Designing a nanobody against a bacterial DUF4911 domain-containing protein

The target is a bacterial DUF4911 domain-containing protein, with this sequence: MVTYELVIDEPDIWFVQSVLDTADHICMVDKTTMAGPKGHMKVMLSEEAEEDFVYLVKKLWQSSSFTYGRI

The starting nanobody, numbered sequentially along its chain and not by an antibody scheme, is: QVQLVESGGGLVQAGDSLRLSCAASGRTSGIATMAWFRQAPGKEREFVAAIKWIDGSTYYADSVRGRFTISKDNAKNTVNLRMNSLKSEDTAIYYCAAAGFYDTRYIYTADDYHYWGQGTQVTVSS

Modelled complex:
């Protein structure tokens, strides 16, 4: 089990959430905690799905502003 | 959308120093890592140096370690590469790159970076 954190500007959270929710065969959004103008979204996935998840996140990053990393 | 603009390239002599700058503009809040890559004629792009935005950690290719220094200016969203003791083999087009990842695992591979500048030429004559 692998956990990623995405740190997302508030206006983009809904879009990132909706994309990751659609990809429920790859990952599951655990929770998002707000810290000022940023949401800290925790995303859980299997080790087997990590490569697909990173590919998805790199594509998503082209249309939304966020940073990401494995925690 | 992020735009990266490099500056500071030029023609110098071996042993000289040169300072490159890369200014980021647009939606820069998504940038976690910035890097310099270079490409010499007939060669593949190669990693030079990177800096992680949040903690300032720096990473260098072995060929430049001890001679080049990467630094950042948070207020200006700018990354600098100070190049000391330049050699002819440092001749290349230097590219600035940016990415949203803060994992060290992705730092060294050009394909993991999504925004690129147009490049600035550095030529080191003997």
């Amino acid at each position: 089990m692998v956990t990623y954190e995405l740190v997302i500007d508030e206006p983009d959270i809904w879009f990132v959430q909706s994309v990751l929710d659609t990809a429920d065969h790859i990952c599951m959004v655990d929770k998002t905690t707000m810290a000022g103008p940023k949401g800290h979204m925790k995303v859980m996935l299997s080790e087997e799905a990590e490569e697909d998840f990173v590919y998805l996140v790199k594509k998503l990053w082209q249309s939304s502003s966020f940073t990401y990393g494995r925690i | 959308q992020v735009q990266l603009v490099e500056s500071g390239g030029g023609l110098v002599q071996a042993g000289d120093s040169l300072r490159l700058s890369c200014a980021a503009s647009g939606r820069t809040s998504g940038i976690a890592t910035m890097a310099w890559f270079r490409q010499a004629p007939g060669k593949e792009r190669e990693f030079v140096a990177a800096i992680k935005w949040i903690d300032g950690s720096t990473y260098y290719a072995d060929s430049v370690r001890g001679r080049f220094t990467i630094s950042k200016d948070n207020a200006k969203n700018t990354v600098n590469l100070r190049m000391n003791s330049l050699k002819s083999e440092d001749t290349a087009i230097y590219y600035c790159a940016a990415a949203g990842f803060y994992d060290t695992r992705y730092i060294y591979t050009a394909d993991d970076y999504h925004y690129w500048g147009q490049g600035t030429q550095v030529t080191v004559s003997s």

Every structure and outcome here is computed, with each effect inferred by comparing predicted interfaces and none measured.

Problem. In the binder's CDR3, Y102 hydrogen-bonds to target E5, lies against T67, Y68 and G69, and pairs its backbone with that of Y68. Binder Y106 hydrogen-bonds to target Y4 and rests on V54. What happens with Y102R and Y106R together?

Solution. The design ranks better and becomes the parent sequence. Both arginines keep those contacts, and R102 adds a salt bridge to target E5 and hydrogen bonds to T67. Elsewhere, binder G30 gains a backbone hydrogen bond to target S65, and binder H114 shifts its hydrogen bond from target Q62 to Y68. Charge pairing with E5 plausibly helps, though neither replacement can be credited alone.

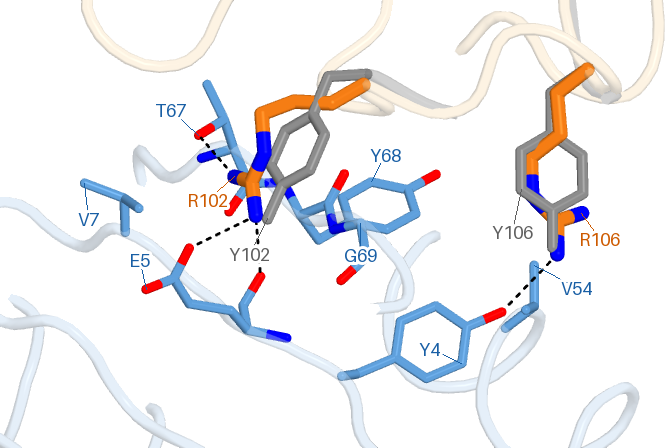
Y102R and Y106R near target Y4, E5, V54 and T67 to G69, with old side chains gray, new ones orange and target residues blue. Here and below, any dashes link polar atoms that lie close in one sampled model; the text counts only contacts that most of the models share.

Problem. Binder D103 sits against target G69 and hydrogen-bonds to the backbone of R70. How does D103T fare?

Solution. It brings a large predicted loss, and the binder can no longer be placed reliably. Threonine is uncharged and branches close to the backbone, so it may be unable to reproduce the aspartate's bonding geometry.

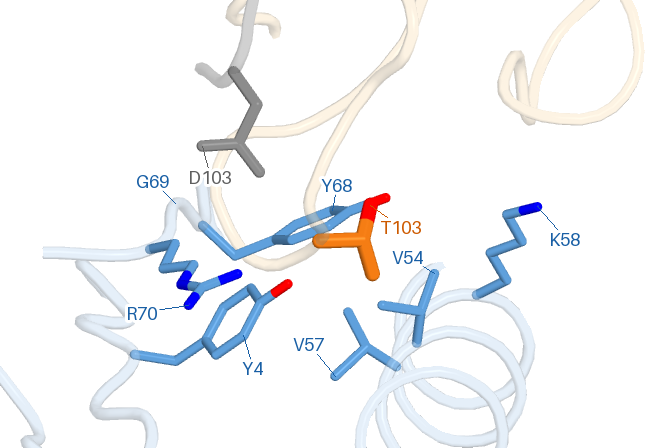
D103T laid onto the parent's pose, with target Y4, Y68, G69 and R70 nearby.

Problem. Binder R102 forms a salt bridge with target E5 and runs along T67 to G69. What does reversing its charge with R102E do?

Solution. Predicted affinity is lower. E102 keeps the backbone pairing and packing with target Y68 but loses E5, T67 and G69, while binder G30 loses its hydrogen bond to target W61. Repulsion between the new glutamate and E5 is a likely contributor.

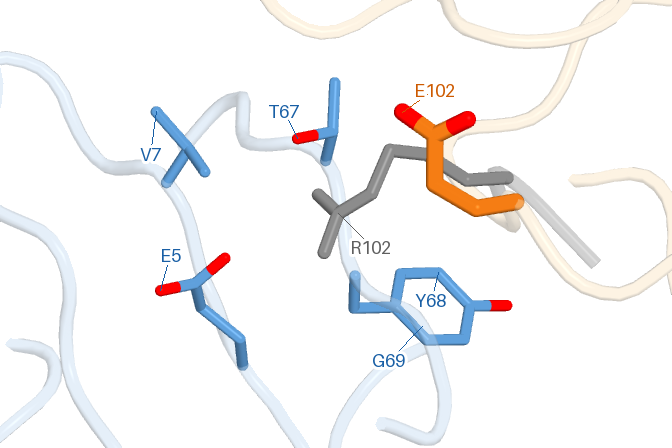
R102E beside target E5, V7 and T67 to G69.

Problem. In CDR1, binder R27 makes a salt bridge with target D12, hydrogen-bonds to the backbone of S63 and leans on S64 and S65. What follows from R27E?

Solution. This design ranks far worse, with no dependable arrangement of the complex. A carboxylate facing target D12 would turn attraction into repulsion, and it could not donate a hydrogen bond to the backbone as arginine can.

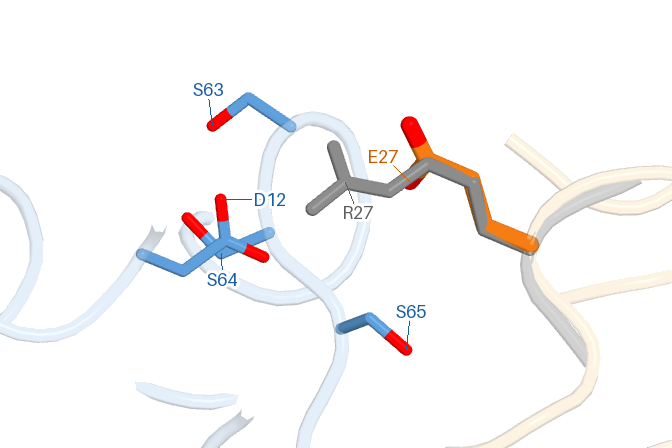
R27E superimposed on the parent's pose, near target D12 and S63 to S65.

Problem. Binder D111, in CDR3, hydrogen-bonds through its backbone to target K58. Does the side-chain replacement D111T matter?

Solution. It does: predicted affinity is much lower, and the binding mode becomes uncertain. A backbone contact does not explain this by itself. The aspartate may help shape the loop, or its charge may suit the neighbourhood of the lysine.

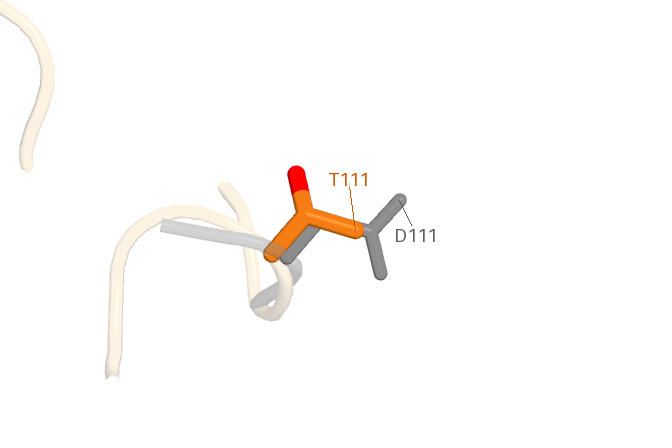
D111T shown on the parent's pose, with no target residue close enough to draw.

Problem. At the end of CDR3, binder Y115 rests against target W61, a helix residue, and hydrogen-bonds to its backbone. How does Y115H compare?

Solution. The predicted loss is large, and no trustworthy pose emerges. Histidine's ring is smaller and more polar, so it probably covers the tryptophan less well.

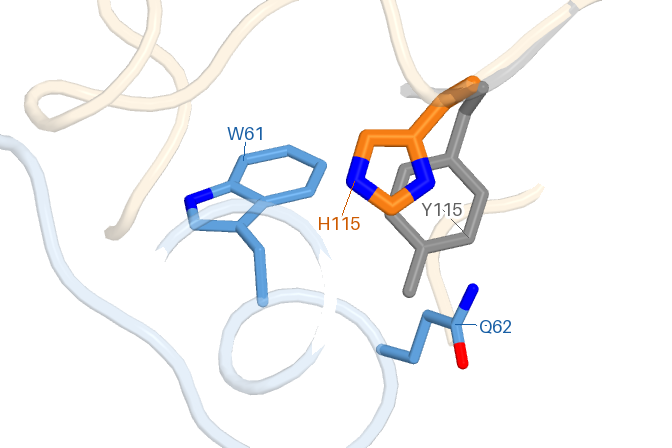
Y115H overlaid on the parent's pose, next to target W61 and Q62.

Problem. Binder R105, in CDR3, hydrogen-bonds to target Y4 and forms a salt bridge with E50, but also lies near the like charge of target R70. What is the balance for R105L?

Solution. The design ranks much worse and has no well-defined position on the target. Leucine can make neither the hydrogen bond nor the salt bridge, and these seem to outweigh any relief from repulsion by R70.

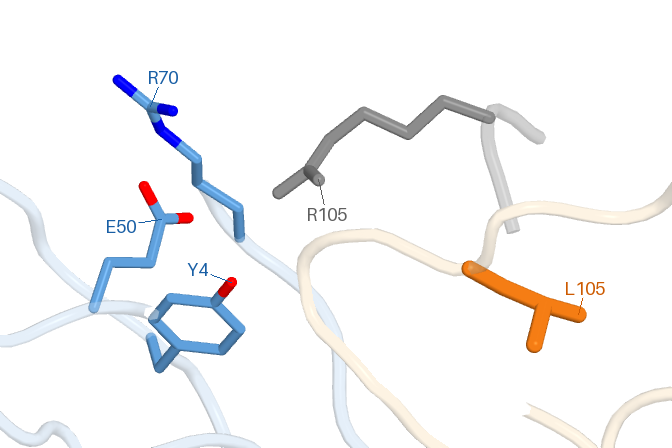
R105L placed on the parent's pose, among target Y4, E50 and R70.

Problem. The backbone of binder G30, in CDR1, hydrogen-bonds to target W61 and S65, while binder D112, in CDR3, forms a salt bridge with target K58. What comes of combining G30M and D112A?

Solution. Predicted affinity is far lower, and the complex is too uncertain to read contacts from. Methionine may crowd a spot where glycine lets the loop approach closely, and alanine cannot pair with a lysine. This design cannot separate the two effects.

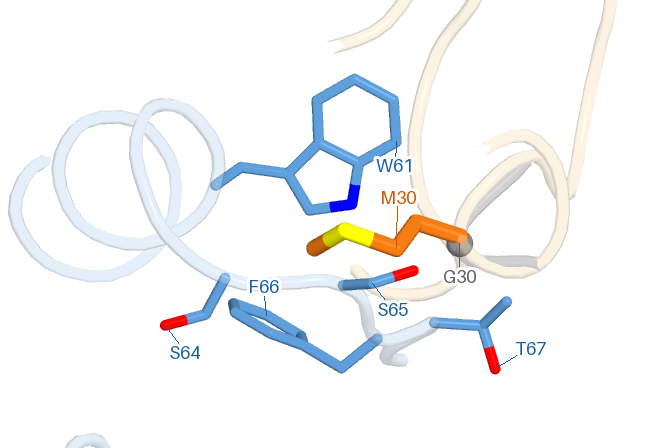
G30M laid onto the parent's pose, near target W61 and S64 to T67.

Problem. Binder Y115 still meets target W61 through both packing and a hydrogen bond. What if Y115F removes only the hydroxyl?

Solution. The result is a predicted gain, and F115 joins the parent sequence. The ring stays on W61 without the hydrogen bond, binder V2 now touches W61 too, and binder D112 loses its salt bridge to target K58. Taken with Y115H, this suggests that a largely nonpolar ring matters more here than a polar group.

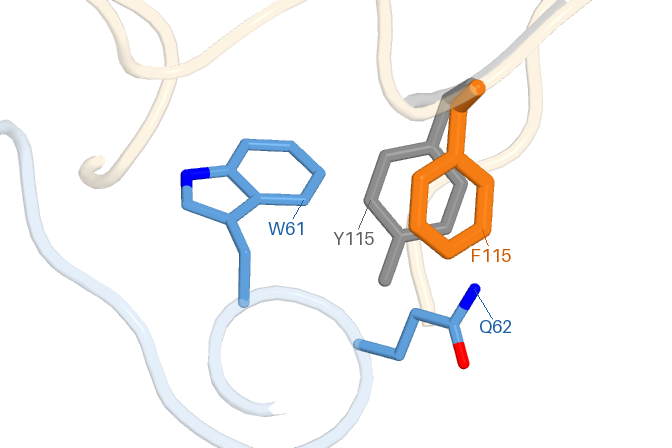
Y115F beside target W61 and Q62.

Problem. Binder Y113, in CDR3, only grazes target K58. What should we expect from Y113L?

Solution. It ranks far worse. L113 makes no lasting contact with the target, and other contacts disappear: binder D103 lets go of target G69 and R70, and binder R105 loses its hydrogen bond to target Y4. The tyrosine may brace CDR3 in the shape that presents those residues.

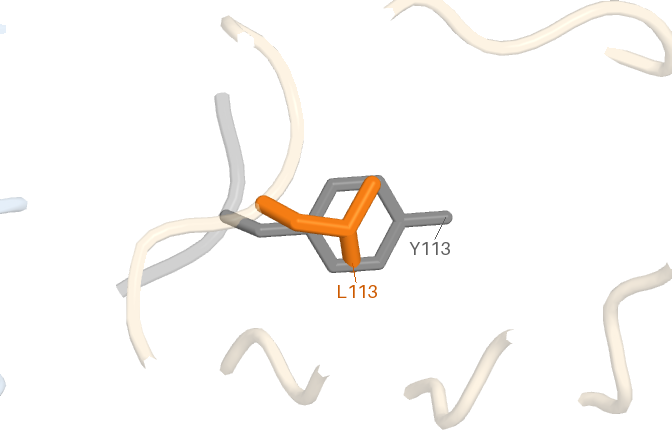
Y113L, with no target residue within drawing distance.

Problem. Binder T109, also in CDR3, has no persistent contact with the target. Does T109D change anything?

Solution. Yes, there is a large predicted loss, and the binder's placement becomes unreliable. Direct contacts offer no explanation. An added negative charge near binder D111 and D112 might disturb the loop.

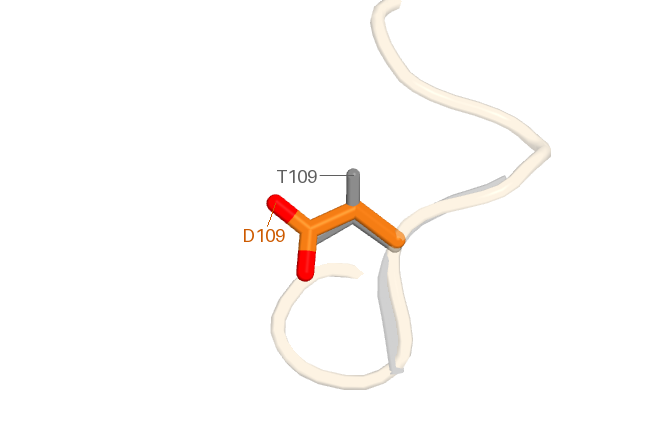
T109D on the parent's pose, with no target residue near enough to show.

Problem. Binder R102 combines polar bonds to target E5 and T67 with packing along T67 to G69. How does a nonpolar side chain do in R102L?

Solution. Predicted affinity is much lower, and no convincing pose remains. Leucine could offer some packing, but its side chain forms neither salt bridges nor hydrogen bonds, which this site appears to need.

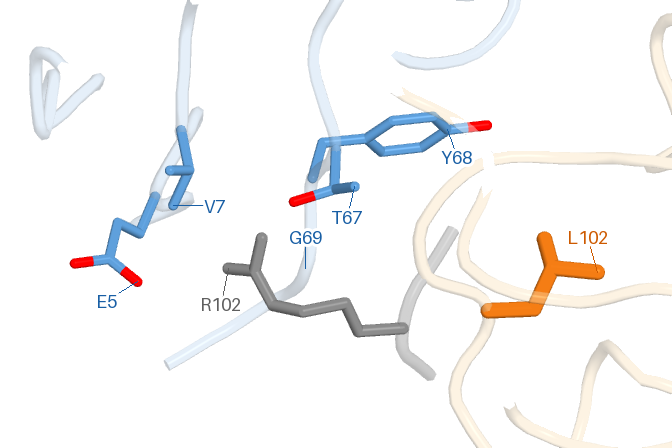
R102L superimposed on the parent's pose, by target E5, V7 and T67 to G69.

Problem. The long side chain of binder R102 reaches target E5 while lying along T67 to G69. What about a small polar residue, as in R102S?

Solution. The design ranks far worse. S102 bonds only to the backbone of target Y68, and the packing and the link to E5 are gone. Across the residues tried here, the site seems to favor a long side chain that can donate a hydrogen bond to E5, as arginine and tyrosine both can.

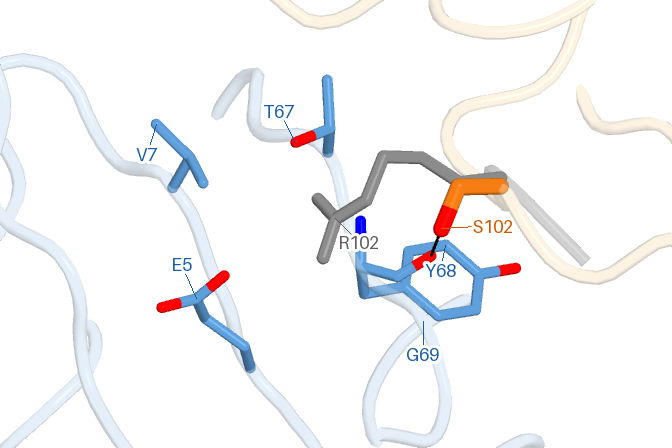
R102S with target E5, V7 and T67 to G69.

Problem. In the current parent sequence, binder D112 only brushes target K58 and Y68. What is the effect of removing its charge with D112N?

Solution. Predicted affinity is about the same, and the parent sequence keeps D112. N112 has no stable target contact. Binder R27 gains a backbone hydrogen bond to target S65, while binder R102 loses its bond to the backbone of target T67. With the K58 salt bridge already absent, the charge probably has little to contribute.

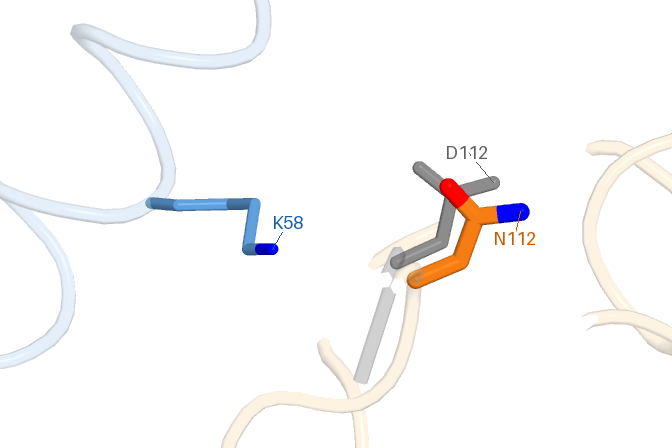
D112N near target K58.

Problem. Binder I54 lies in CDR2 and does not consistently touch the target. How does I54S turn out?

Solution. It ranks better and is carried into the parent sequence. S54 makes no regular contact either, so the contacts do not account for the predicted gain. An indirect effect on the binder's loops is possible.

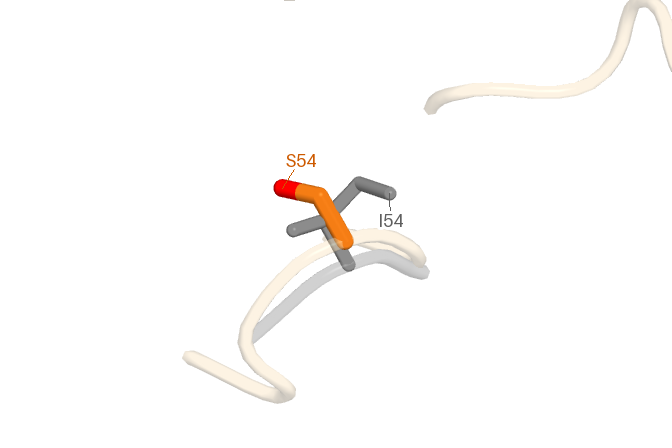
I54S, with no target residue close enough to appear.

Problem. Binder H114, in CDR3, nestles against target K58, W61 and Y68 and hydrogen-bonds to Y68. Where does H114V lead?

Solution. Predicted affinity is higher, and the replacement is kept. V114 gives up Y68 and sits against K58, W61 and Q62 on the target helix. Binder R27 gains packing with target S63, and binder V2 leaves target W61. A compact nonpolar side chain may fit this helix face well enough to make the hydrogen bond dispensable.

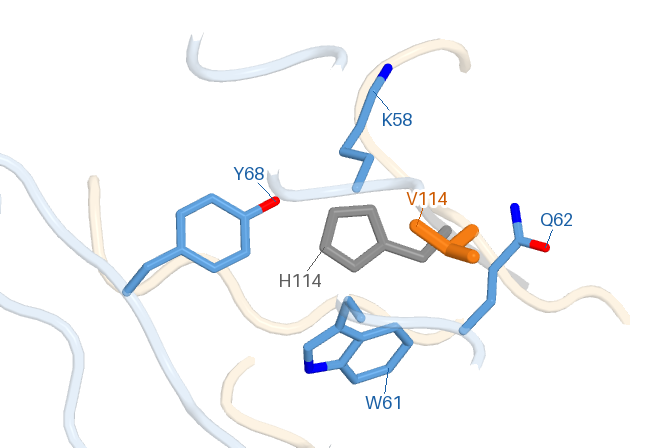
H114V among target K58, W61, Q62 and Y68.

The best design overall carries I54S, Y102R, Y106R, H114V and Y115F, ranks far better than the start, and has a confidently predicted interface. Its sequence is: QVQLVESGGGLVQAGDSLRLSCAASGRTSGIATMAWFRQAPGKEREFVAAIKWSDGSTYYADSVRGRFTISKDNAKNTVNLRMNSLKSEDTAIYYCAAAGFRDTRRIYTADDYVFWGQGTQVTVSS

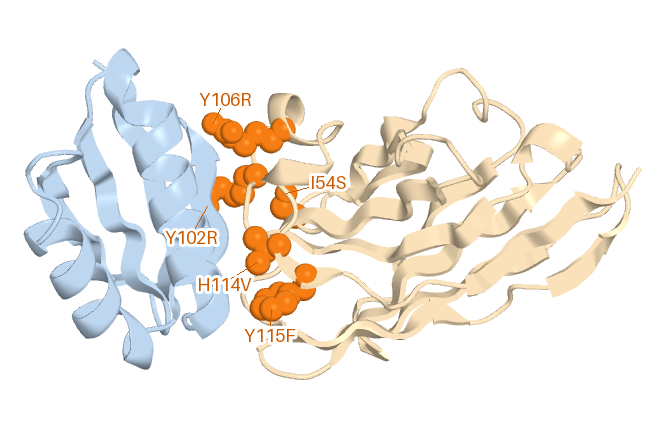
The whole final complex, with the target pale blue, the binder pale orange and the side chains that differ from the start as orange spheres.

What, then, does this target want? The predictions favor a CDR3 that pairs its backbone with target Y68 through binder G100 and R102, surrounded by matched polar groups. Position 102 does best with a long hydrogen-bond donor reaching target E5, and position 103 with an aspartate at the backbone of target R70. Binder R105 and R106 both engage target Y4 and E50 in the final complex, with R106 also reaching E51, although its own contribution is never isolated.

On the target helix around W61, the predictions favor nonpolar side chains: valine at binder position 114 and phenylalanine at 115. In CDR1 they favor arginine over glutamate at 27, which ends up bonding to the backbone of target Q62 to S64. Keeping the closely approaching binder G30 seems prudent, though it is only tested in a pair. Serine is preferred to isoleucine at binder position 54 for no visible reason, and 112 tolerates asparagine.

The changes the predictions disfavor are acids at binder positions 27 and 102, short or purely nonpolar side chains at 102, threonine at 103, leucine at 105 and histidine at 115. They also argue for caution at binder T109, D111 and Y113, whose side chains make little or no contact with the target, yet where each replacement tried brings a large predicted loss.